Side-chain preferences of a nanobody modelled against a clostridial HPr protein

The target was an HPr family phosphocarrier protein from Clostridium: MIQNYVKINNKTGIHAIPATMITKVAREFEARISMFKSTDYCNACVSTDILSMNLVHGDELLLVAEGYDELQAIEEMKKLIESDFGI

The starting binder was a nanobody (VHH), numbered sequentially along its chain: QVQLQESGGGLVQAGGSLRLSCATSTHLSSLIFVAWFRQAPGKEREFVAVLFPETGYTDYANSVKNRFTISRDNAKNTVYLQMNSLKPEDTAVYYCAALLPEDIYSPGGTPDNWGQGTQVTVSS

In silico complex, binder last:
Amino acid sequence: MIQNYVKINNKTGIHAIPATMITKVAREFEARISMFKSTDYCNACVSTDILSMNLVHGDELLLVAEGYDELQAIEEMKKLIESDFGI
Amino acid sequence: QVQLQESGGGLVQAGGSLRLSCATSTHLSSLIFVAWFRQAPGKEREFVAVLFPETGYTDYANSVKNRFTISRDNAKNTVYLQMNSLKPEDTAVYYCAALLPEDIYSPGGTPDNWGQGTQVTVSS
Repeated sequence: MIQNYVKINNKTGIHAIPATMITKVAREFEARISMFKSTDYCNACVSTDILSMNLVHGDELLLVAEGYDELQAIEEMKKLIESDFGI
Repeated sequence: QVQLQESGGGLVQAGGSLRLSCATSTHLSSLIFVAWFRQAPGKEREFVAVLFPETGYTDYANSVKNRFTISRDNAKNTVYLQMNSLKPEDTAVYYCAALLPEDIYSPGGTPDNWGQGTQVTVSS
């Protein structure tokens, strides 16, 4: 299990398009991937879970991955989540 | 699954201090987080504090910031809540809760591992 901090840099936060992009990338890994804001959390493979977090610009999250590819999963997910999602 | 046991509750004067303990049946490093919640009579359970053992990340409810401190002793598999400058509005049953990795990916999605609670009563 590996954890790392991520920050939402996208100015419009995590709405349906970023949430869908997050789930698509998360599903490429064997590792189980989750995101935490205090005790609130979501499965990164479920877009409705991600949307329920109400993530906004400037939010800091803890990204958690567990599996044989957990290092690659954390690296790619952090890169995506901290991006502007091409928007 | 993990077993949790709270202790350290009691009656205290306003301005006083208490330290709550949450003993866990497993190593803290196997938990994603340990958190404290509280519930006053007729109110919903509310978040108090959380600790992530792997990173040492902590967070607090605004109502308890700078008065309460969450900490741990890994050798004893125990998480603590130091409560200072207590107010009558801190009166509640305090629960510890833990989240395991498997709890995230199971139906339900919320922490299912709760202690029995410990009463804290702050008199004016």

All structures and effects on binding described here were computational predictions, not measurements. The site lay on the target's β-strands and adjoining loops. Target Phe36 was surrounded by binder Ile32 and Phe33 of CDR1, Phe52 of CDR2, and Leu99 and Ile104 of CDR3. CDR2 also covered target Gln3, Tyr5, Ser38 and Leu62, while CDR3 reached target Arg32, Tyr41 and Asn43. Each mutant was built on, and compared with, the best design so far, termed the reference.

The F33R mutant scored below the starting design. Binder Phe33 had rested against target Phe36 and Thr39, whereas with arginine the complex could not be modelled reliably. A charged, flexible chain was probably a poor substitute for a ring on this uncharged patch.

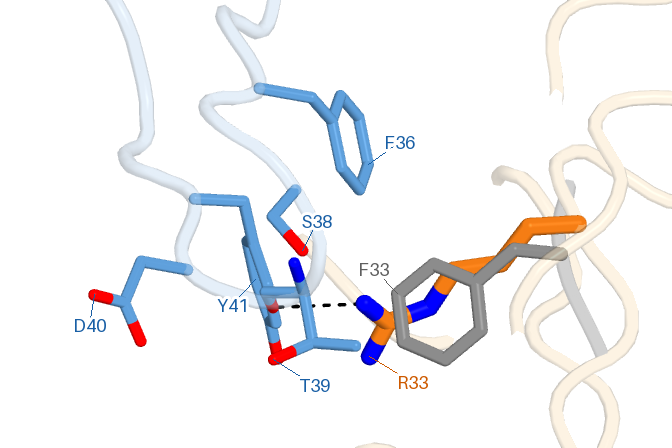
F33R near target Phe36 and Thr39, with the old side chain in gray, the new one in orange and target residues in blue. Each close-up shows one of several predicted models, with close polar atoms joined by dashes; the text follows the consensus of the predictions, so the two can differ.

G108R, in CDR3, scored above the reference. Glycine had made no consistent contact, but arginine formed a salt bridge with target Asp40, hydrogen-bonded to target Ser52 and its backbone, and lay against target Tyr41 and Met53. Its reach and charge appeared to recruit additional surface, and the mutation was carried forward.

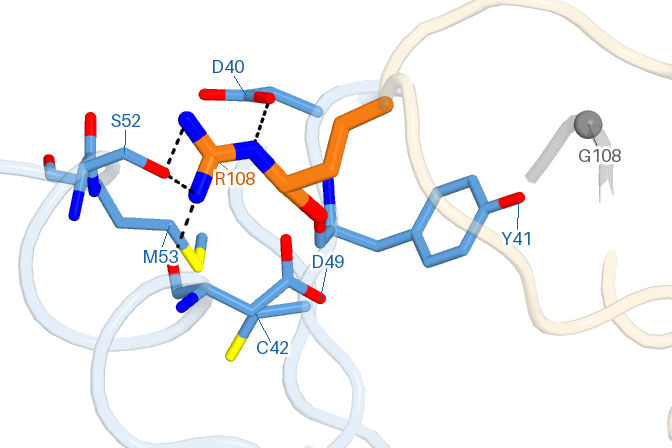
G108R among target Asp40, Tyr41, Ser52 and Met53, with the old binder laid onto the new pose.

Shortening a CDR3 side chain with I104V gave a mutant that scored above the reference and replaced it. Isoleucine and valine both touched target Ser34, Tyr41 and Asn43, so the contacts did not explain the gain. The smaller branched residue may simply have fitted more comfortably.

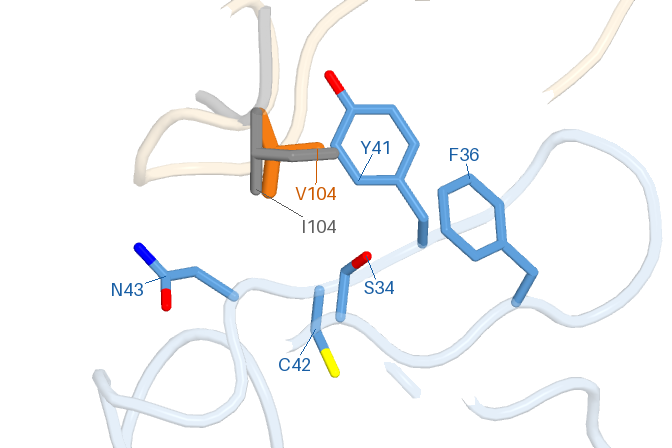
I104V beside target Ser34, Tyr41 and Asn43.

Y105F scored below the reference. Binder Tyr105, in CDR3, had initially hydrogen-bonded to the backbone of target Arg32 and Ile33, but by this stage had no stable partner. Phenylalanine settled against target Arg32 and Asn43, polar neighbours that may have offered little to a ring without a hydroxyl.

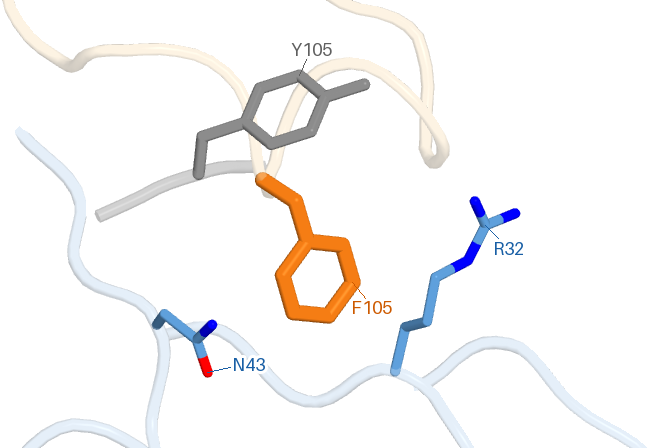
Y105F with target Arg32 and Asn43.

The L99I mutant scored level with the reference and was not retained. Both isomers lay against target Phe36 and Tyr41, suggesting that these rings accepted an aliphatic partner of this size with either branching pattern.

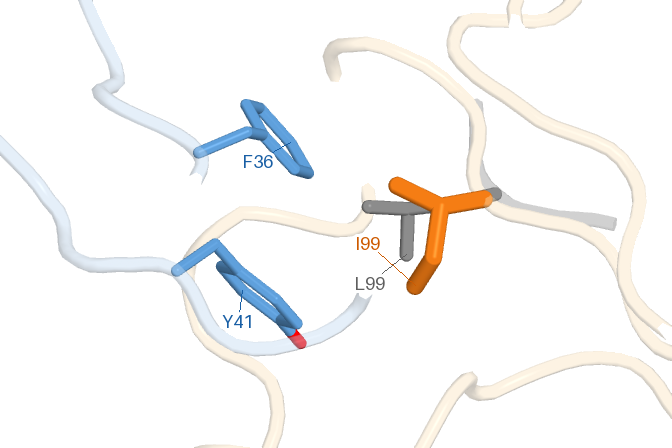
L99I against target Phe36 and Tyr41.

The double mutant Y105Q/G109N scored above the reference and took its place. Gln105 grazed target Tyr41 and Asn43, where tyrosine had lacked a lasting contact, and Asn109 only brushed target Tyr41, as glycine had. Such light contacts gave no clear explanation, and neither CDR3 mutation could be credited separately.

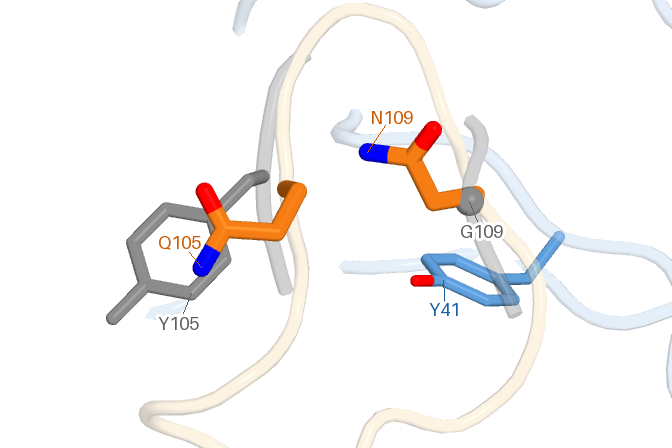
Y105Q/G109N near target Tyr41.

With I32F, the design scored far below the reference. Binder Ile32 had contacted target Phe36 and Val64 and made a backbone hydrogen bond to target Gln3. Phenylalanine added contacts with target Met1 and Leu62, but that bond disappeared and the binder shifted, separating its Phe52, Leu99 and Pro101 from target Ser38, Tyr41 and Glu66, respectively. The ring was probably too bulky for the original arrangement.

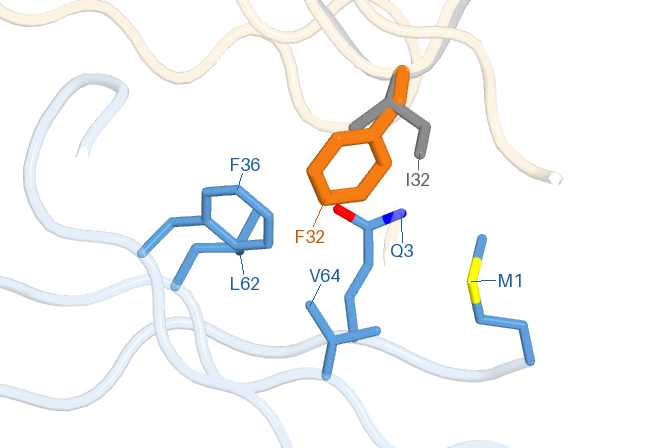
I32F among target Met1, Gln3, Phe36, Leu62 and Val64, with the old binder laid onto the new pose.

Y57R, in CDR2, scored far below the reference. Arginine still lay against target Tyr5, but presumably could not reproduce the packing of two aromatic rings. The hydrogen bond from binder Ile32 to target Gln3 was also lost, as was the contact of binder Phe52 with target Ser38.

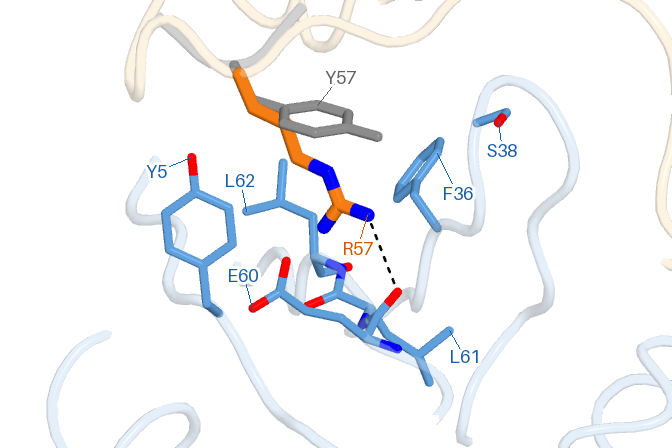
Y57R next to target Tyr5.

Introducing Q105F produced a mutant that scored far below the reference. Instead of glutamine's light touch on target Tyr41 and Asn43, the ring pressed against target Arg32 and Asn43. Binder Arg108 left target Tyr41, and binder Ile32 lost its hydrogen bond. As with Y105F, a nonpolar ring seemed ill suited to this polar edge.

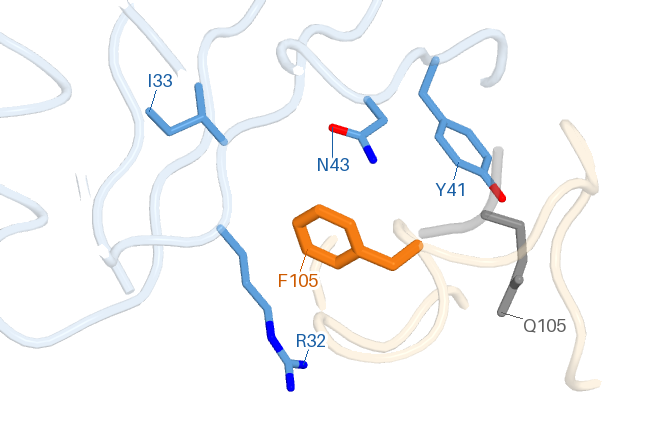
Q105F near target Arg32, Tyr41 and Asn43.

Combined as Y57R/Q105F, these two mutations scored far below the reference. Arg57 kept tyrosine's contact with target Tyr5, while Phe105 reached target Arg32, Ile33, Ser34 and Glu66. Binder Ile32 lost its hydrogen bond, and binder Phe52 and Thr55 parted from target Ser38 and Gln3, respectively. Neither mutation rescued the other.

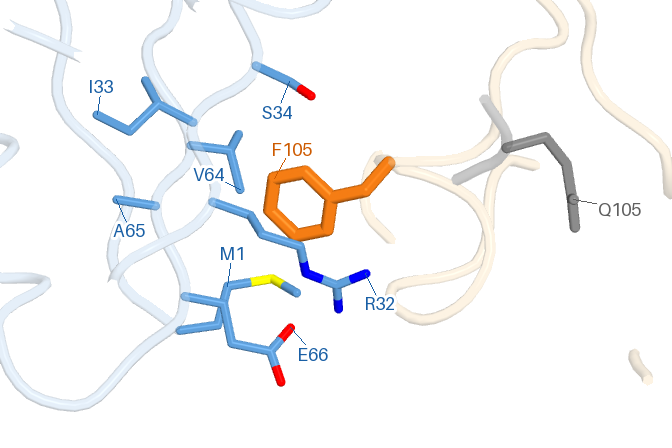
Q105F of Y57R/Q105F beside target Arg32, Ile33, Ser34 and Glu66, with the old binder laid onto the new pose.

The CDR3 mutant P101L scored below the reference. Leucine preserved proline's contact with target Glu66 and added target Arg32, but binder Ile32 lost both target Val64 and its hydrogen bond, and binder Phe52 lost target Ser38. Proline may have helped shape the loop, and leucine was an unpromising partner for two charged residues.

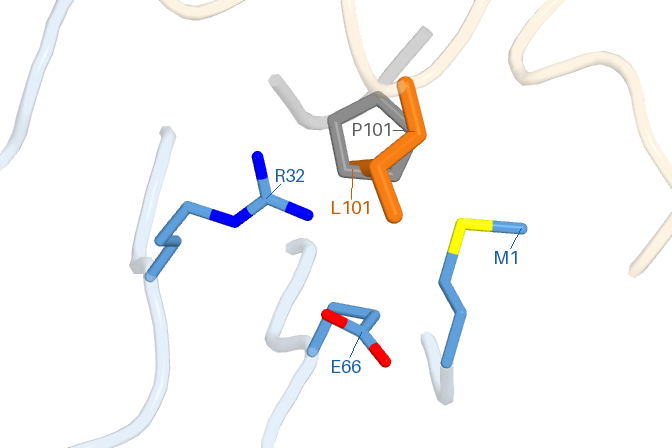
P101L with target Arg32 and Glu66.

F33M scored far below the reference. Methionine touched target Phe36 and Thr39 just as phenylalanine had, so the identity of the partners did not account for the drop. Together with F33R, this suggested a need for a flat, rigid ring rather than hydrophobicity alone.

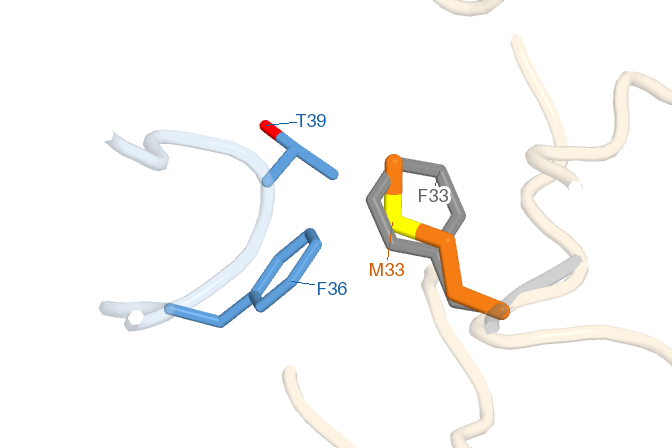
F33M against target Phe36 and Thr39.

Adding a hydroxyl through F52Y gave a design that scored far below the reference. Tyrosine kept the contacts with target Phe36 and Leu62 and exchanged packing on target Ser38 for a hydrogen bond to its backbone. Binder Ile32 meanwhile lost its bond to target Gln3. Accommodating the hydroxyl may have disturbed a close fit.

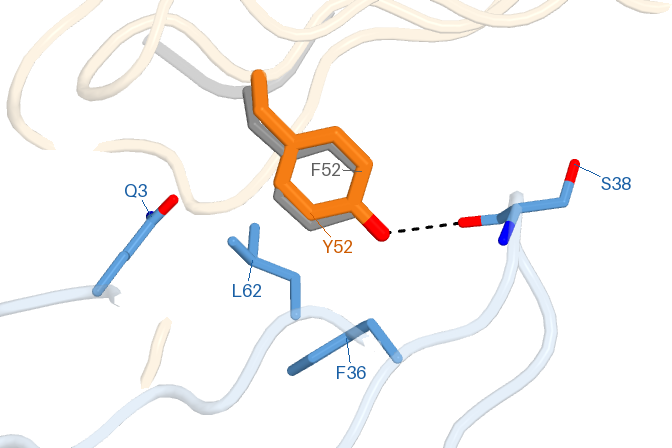
F52Y among target Phe36, Ser38 and Leu62.

N109Q scored about the same as the reference, which was kept. Both amides only skimmed target Tyr41. Binder Gln105 gained a backbone hydrogen bond to that residue and binder Arg108 a contact with target Asp40, without any net predicted benefit.

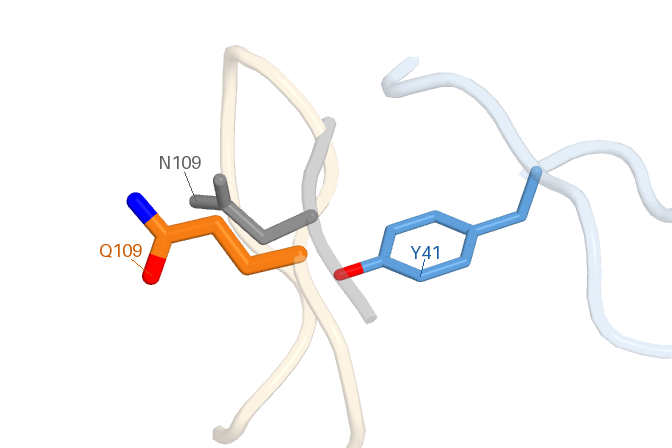
N109Q near target Tyr41.

The F52L mutant scored far below the reference. Phenylalanine had spanned target Phe36, Ser38 and Leu62, but leucine yielded no dependable placement of the binder. Since tyrosine had also fared badly, the position appeared to require a ring with a nonpolar tip.

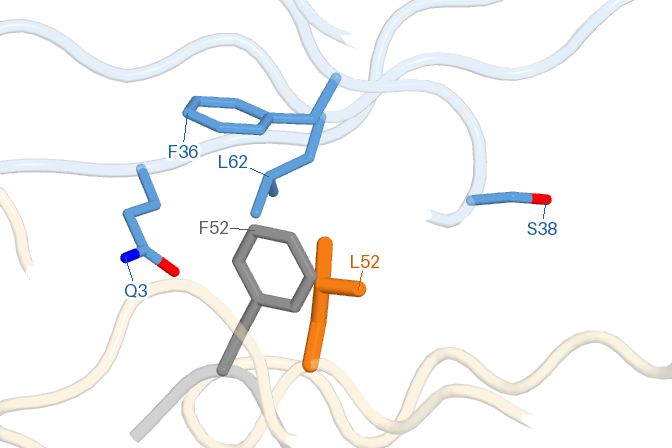
F52L near target Phe36, Ser38 and Leu62.

Paired as I32F/Y57R, the CDR1 and CDR2 mutations scored far below the reference. Ile32 had engaged target Gln3, Phe36 and Val64, and Tyr57 target Tyr5. With both replaced, the predicted binding mode was too uncertain to interpret, consistent with the cost of each mutation alone.

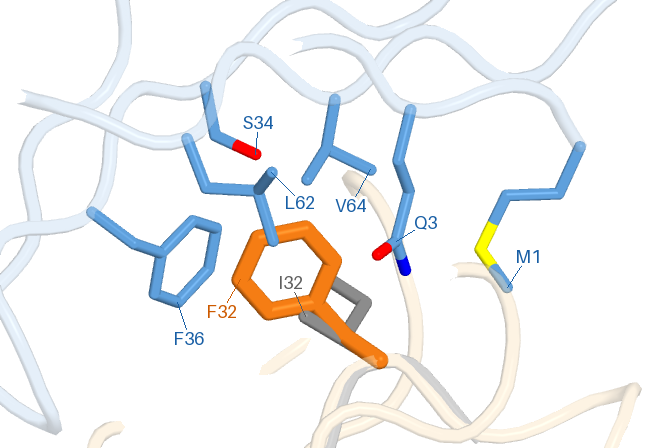
I32F of I32F/Y57R near target Gln3, Phe36 and Val64, with the mutant laid onto the earlier design's pose.

F33G scored far below the reference. Glycine removed the side chain that had covered target Phe36 and Thr39, and no trustworthy complex emerged. The lost packing, perhaps with added flexibility in CDR1, was the likely cause.

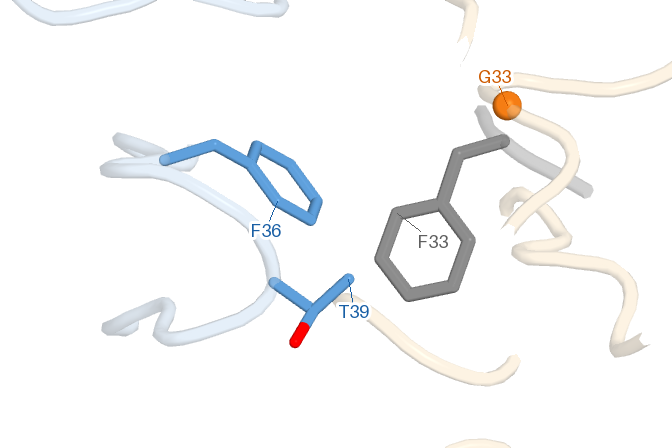
F33G beside target Phe36 and Thr39.

The I32F/T110Q mutant scored far below the reference. Phe32 again spread onto target Met1 and Leu62 without isoleucine's backbone hydrogen bond. In CDR3, Gln110 brushed target Phe36 and Thr39 as well as Tyr41, threonine's only partner. The binder shifted, and its Thr55 and Tyr57 left target Tyr5. Because I32F alone had behaved similarly, the effect of T110Q remained unresolved.

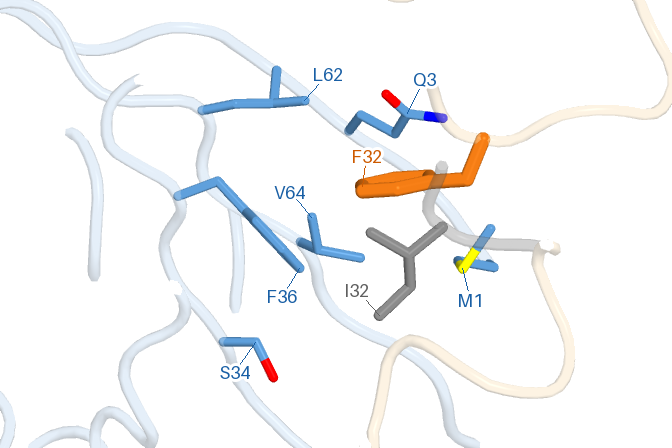
I32F of I32F/T110Q among target Met1, Gln3, Phe36, Leu62 and Val64.

N109F scored below the reference. Where asparagine had grazed target Tyr41, the new residue made a backbone hydrogen bond to it, but the ring found nothing to pack against. An exposed hydrophobic group may have outweighed the added bond.

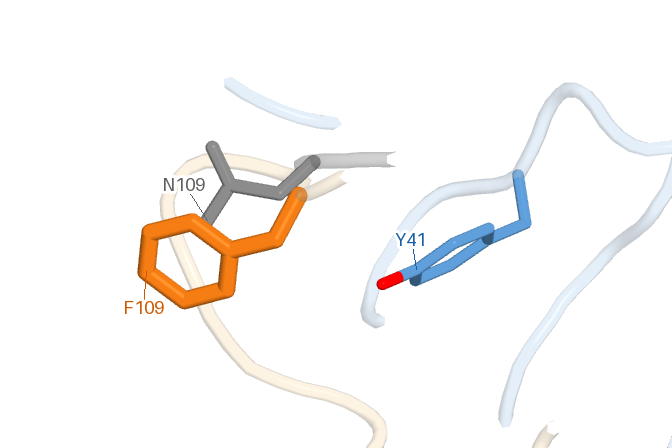
N109F near target Tyr41.

The best design overall therefore carried I104V/Y105Q/G108R/G109N, all in CDR3. It scored far above the starting design, although its interface was predicted with only moderate confidence. In this model binder Arg108 packed on target Tyr41 alone, so its earlier salt bridge could not be regarded as a fixed feature.

Its sequence was: QVQLQESGGGLVQAGGSLRLSCATSTHLSSLIFVAWFRQAPGKEREFVAVLFPETGYTDYANSVKNRFTISRDNAKNTVYLQMNSLKPEDTAVYYCAALLPEDVQSPRNTPDNWGQGTQVTVSS

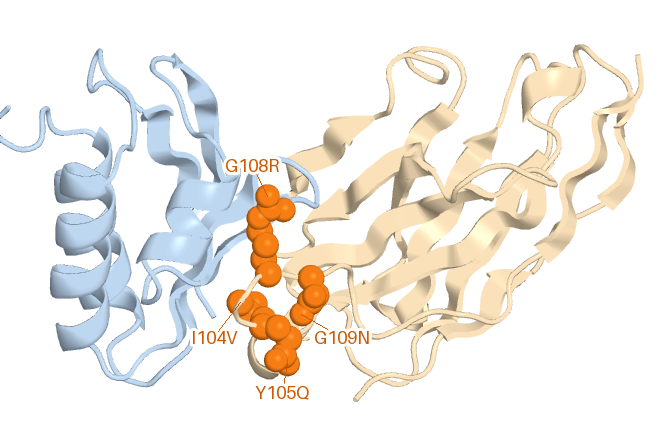
The final complex, with the target in pale blue, the binder in pale orange and the side chains that differ from the start as orange spheres.

Taken together, the predictions favored a closely fitted hydrophobic core around target Phe36. This meant phenylalanine at binder position 33, beside target Thr39, and at 52, beside target Leu62, with isoleucine at 32 and either leucine or isoleucine at 99. Tyrosine at binder position 57 was preferred to arginine against target Tyr5, and proline at 101 to leucine against target Glu66. Around target Tyr41 and Asn43, the models favored valine at 104, arginine at 108, and polar amides at 105 and 109, where asparagine and glutamine were interchangeable at the latter.

The predictions disfavored removing the ring at binder position 33 or 52, adding a hydroxyl at 52, and placing phenylalanine at 32, 105 or 109. Extra contacts were no guarantee of better predicted binding, particularly when they came at the expense of the backbone hydrogen bond between binder Ile32 and target Gln3.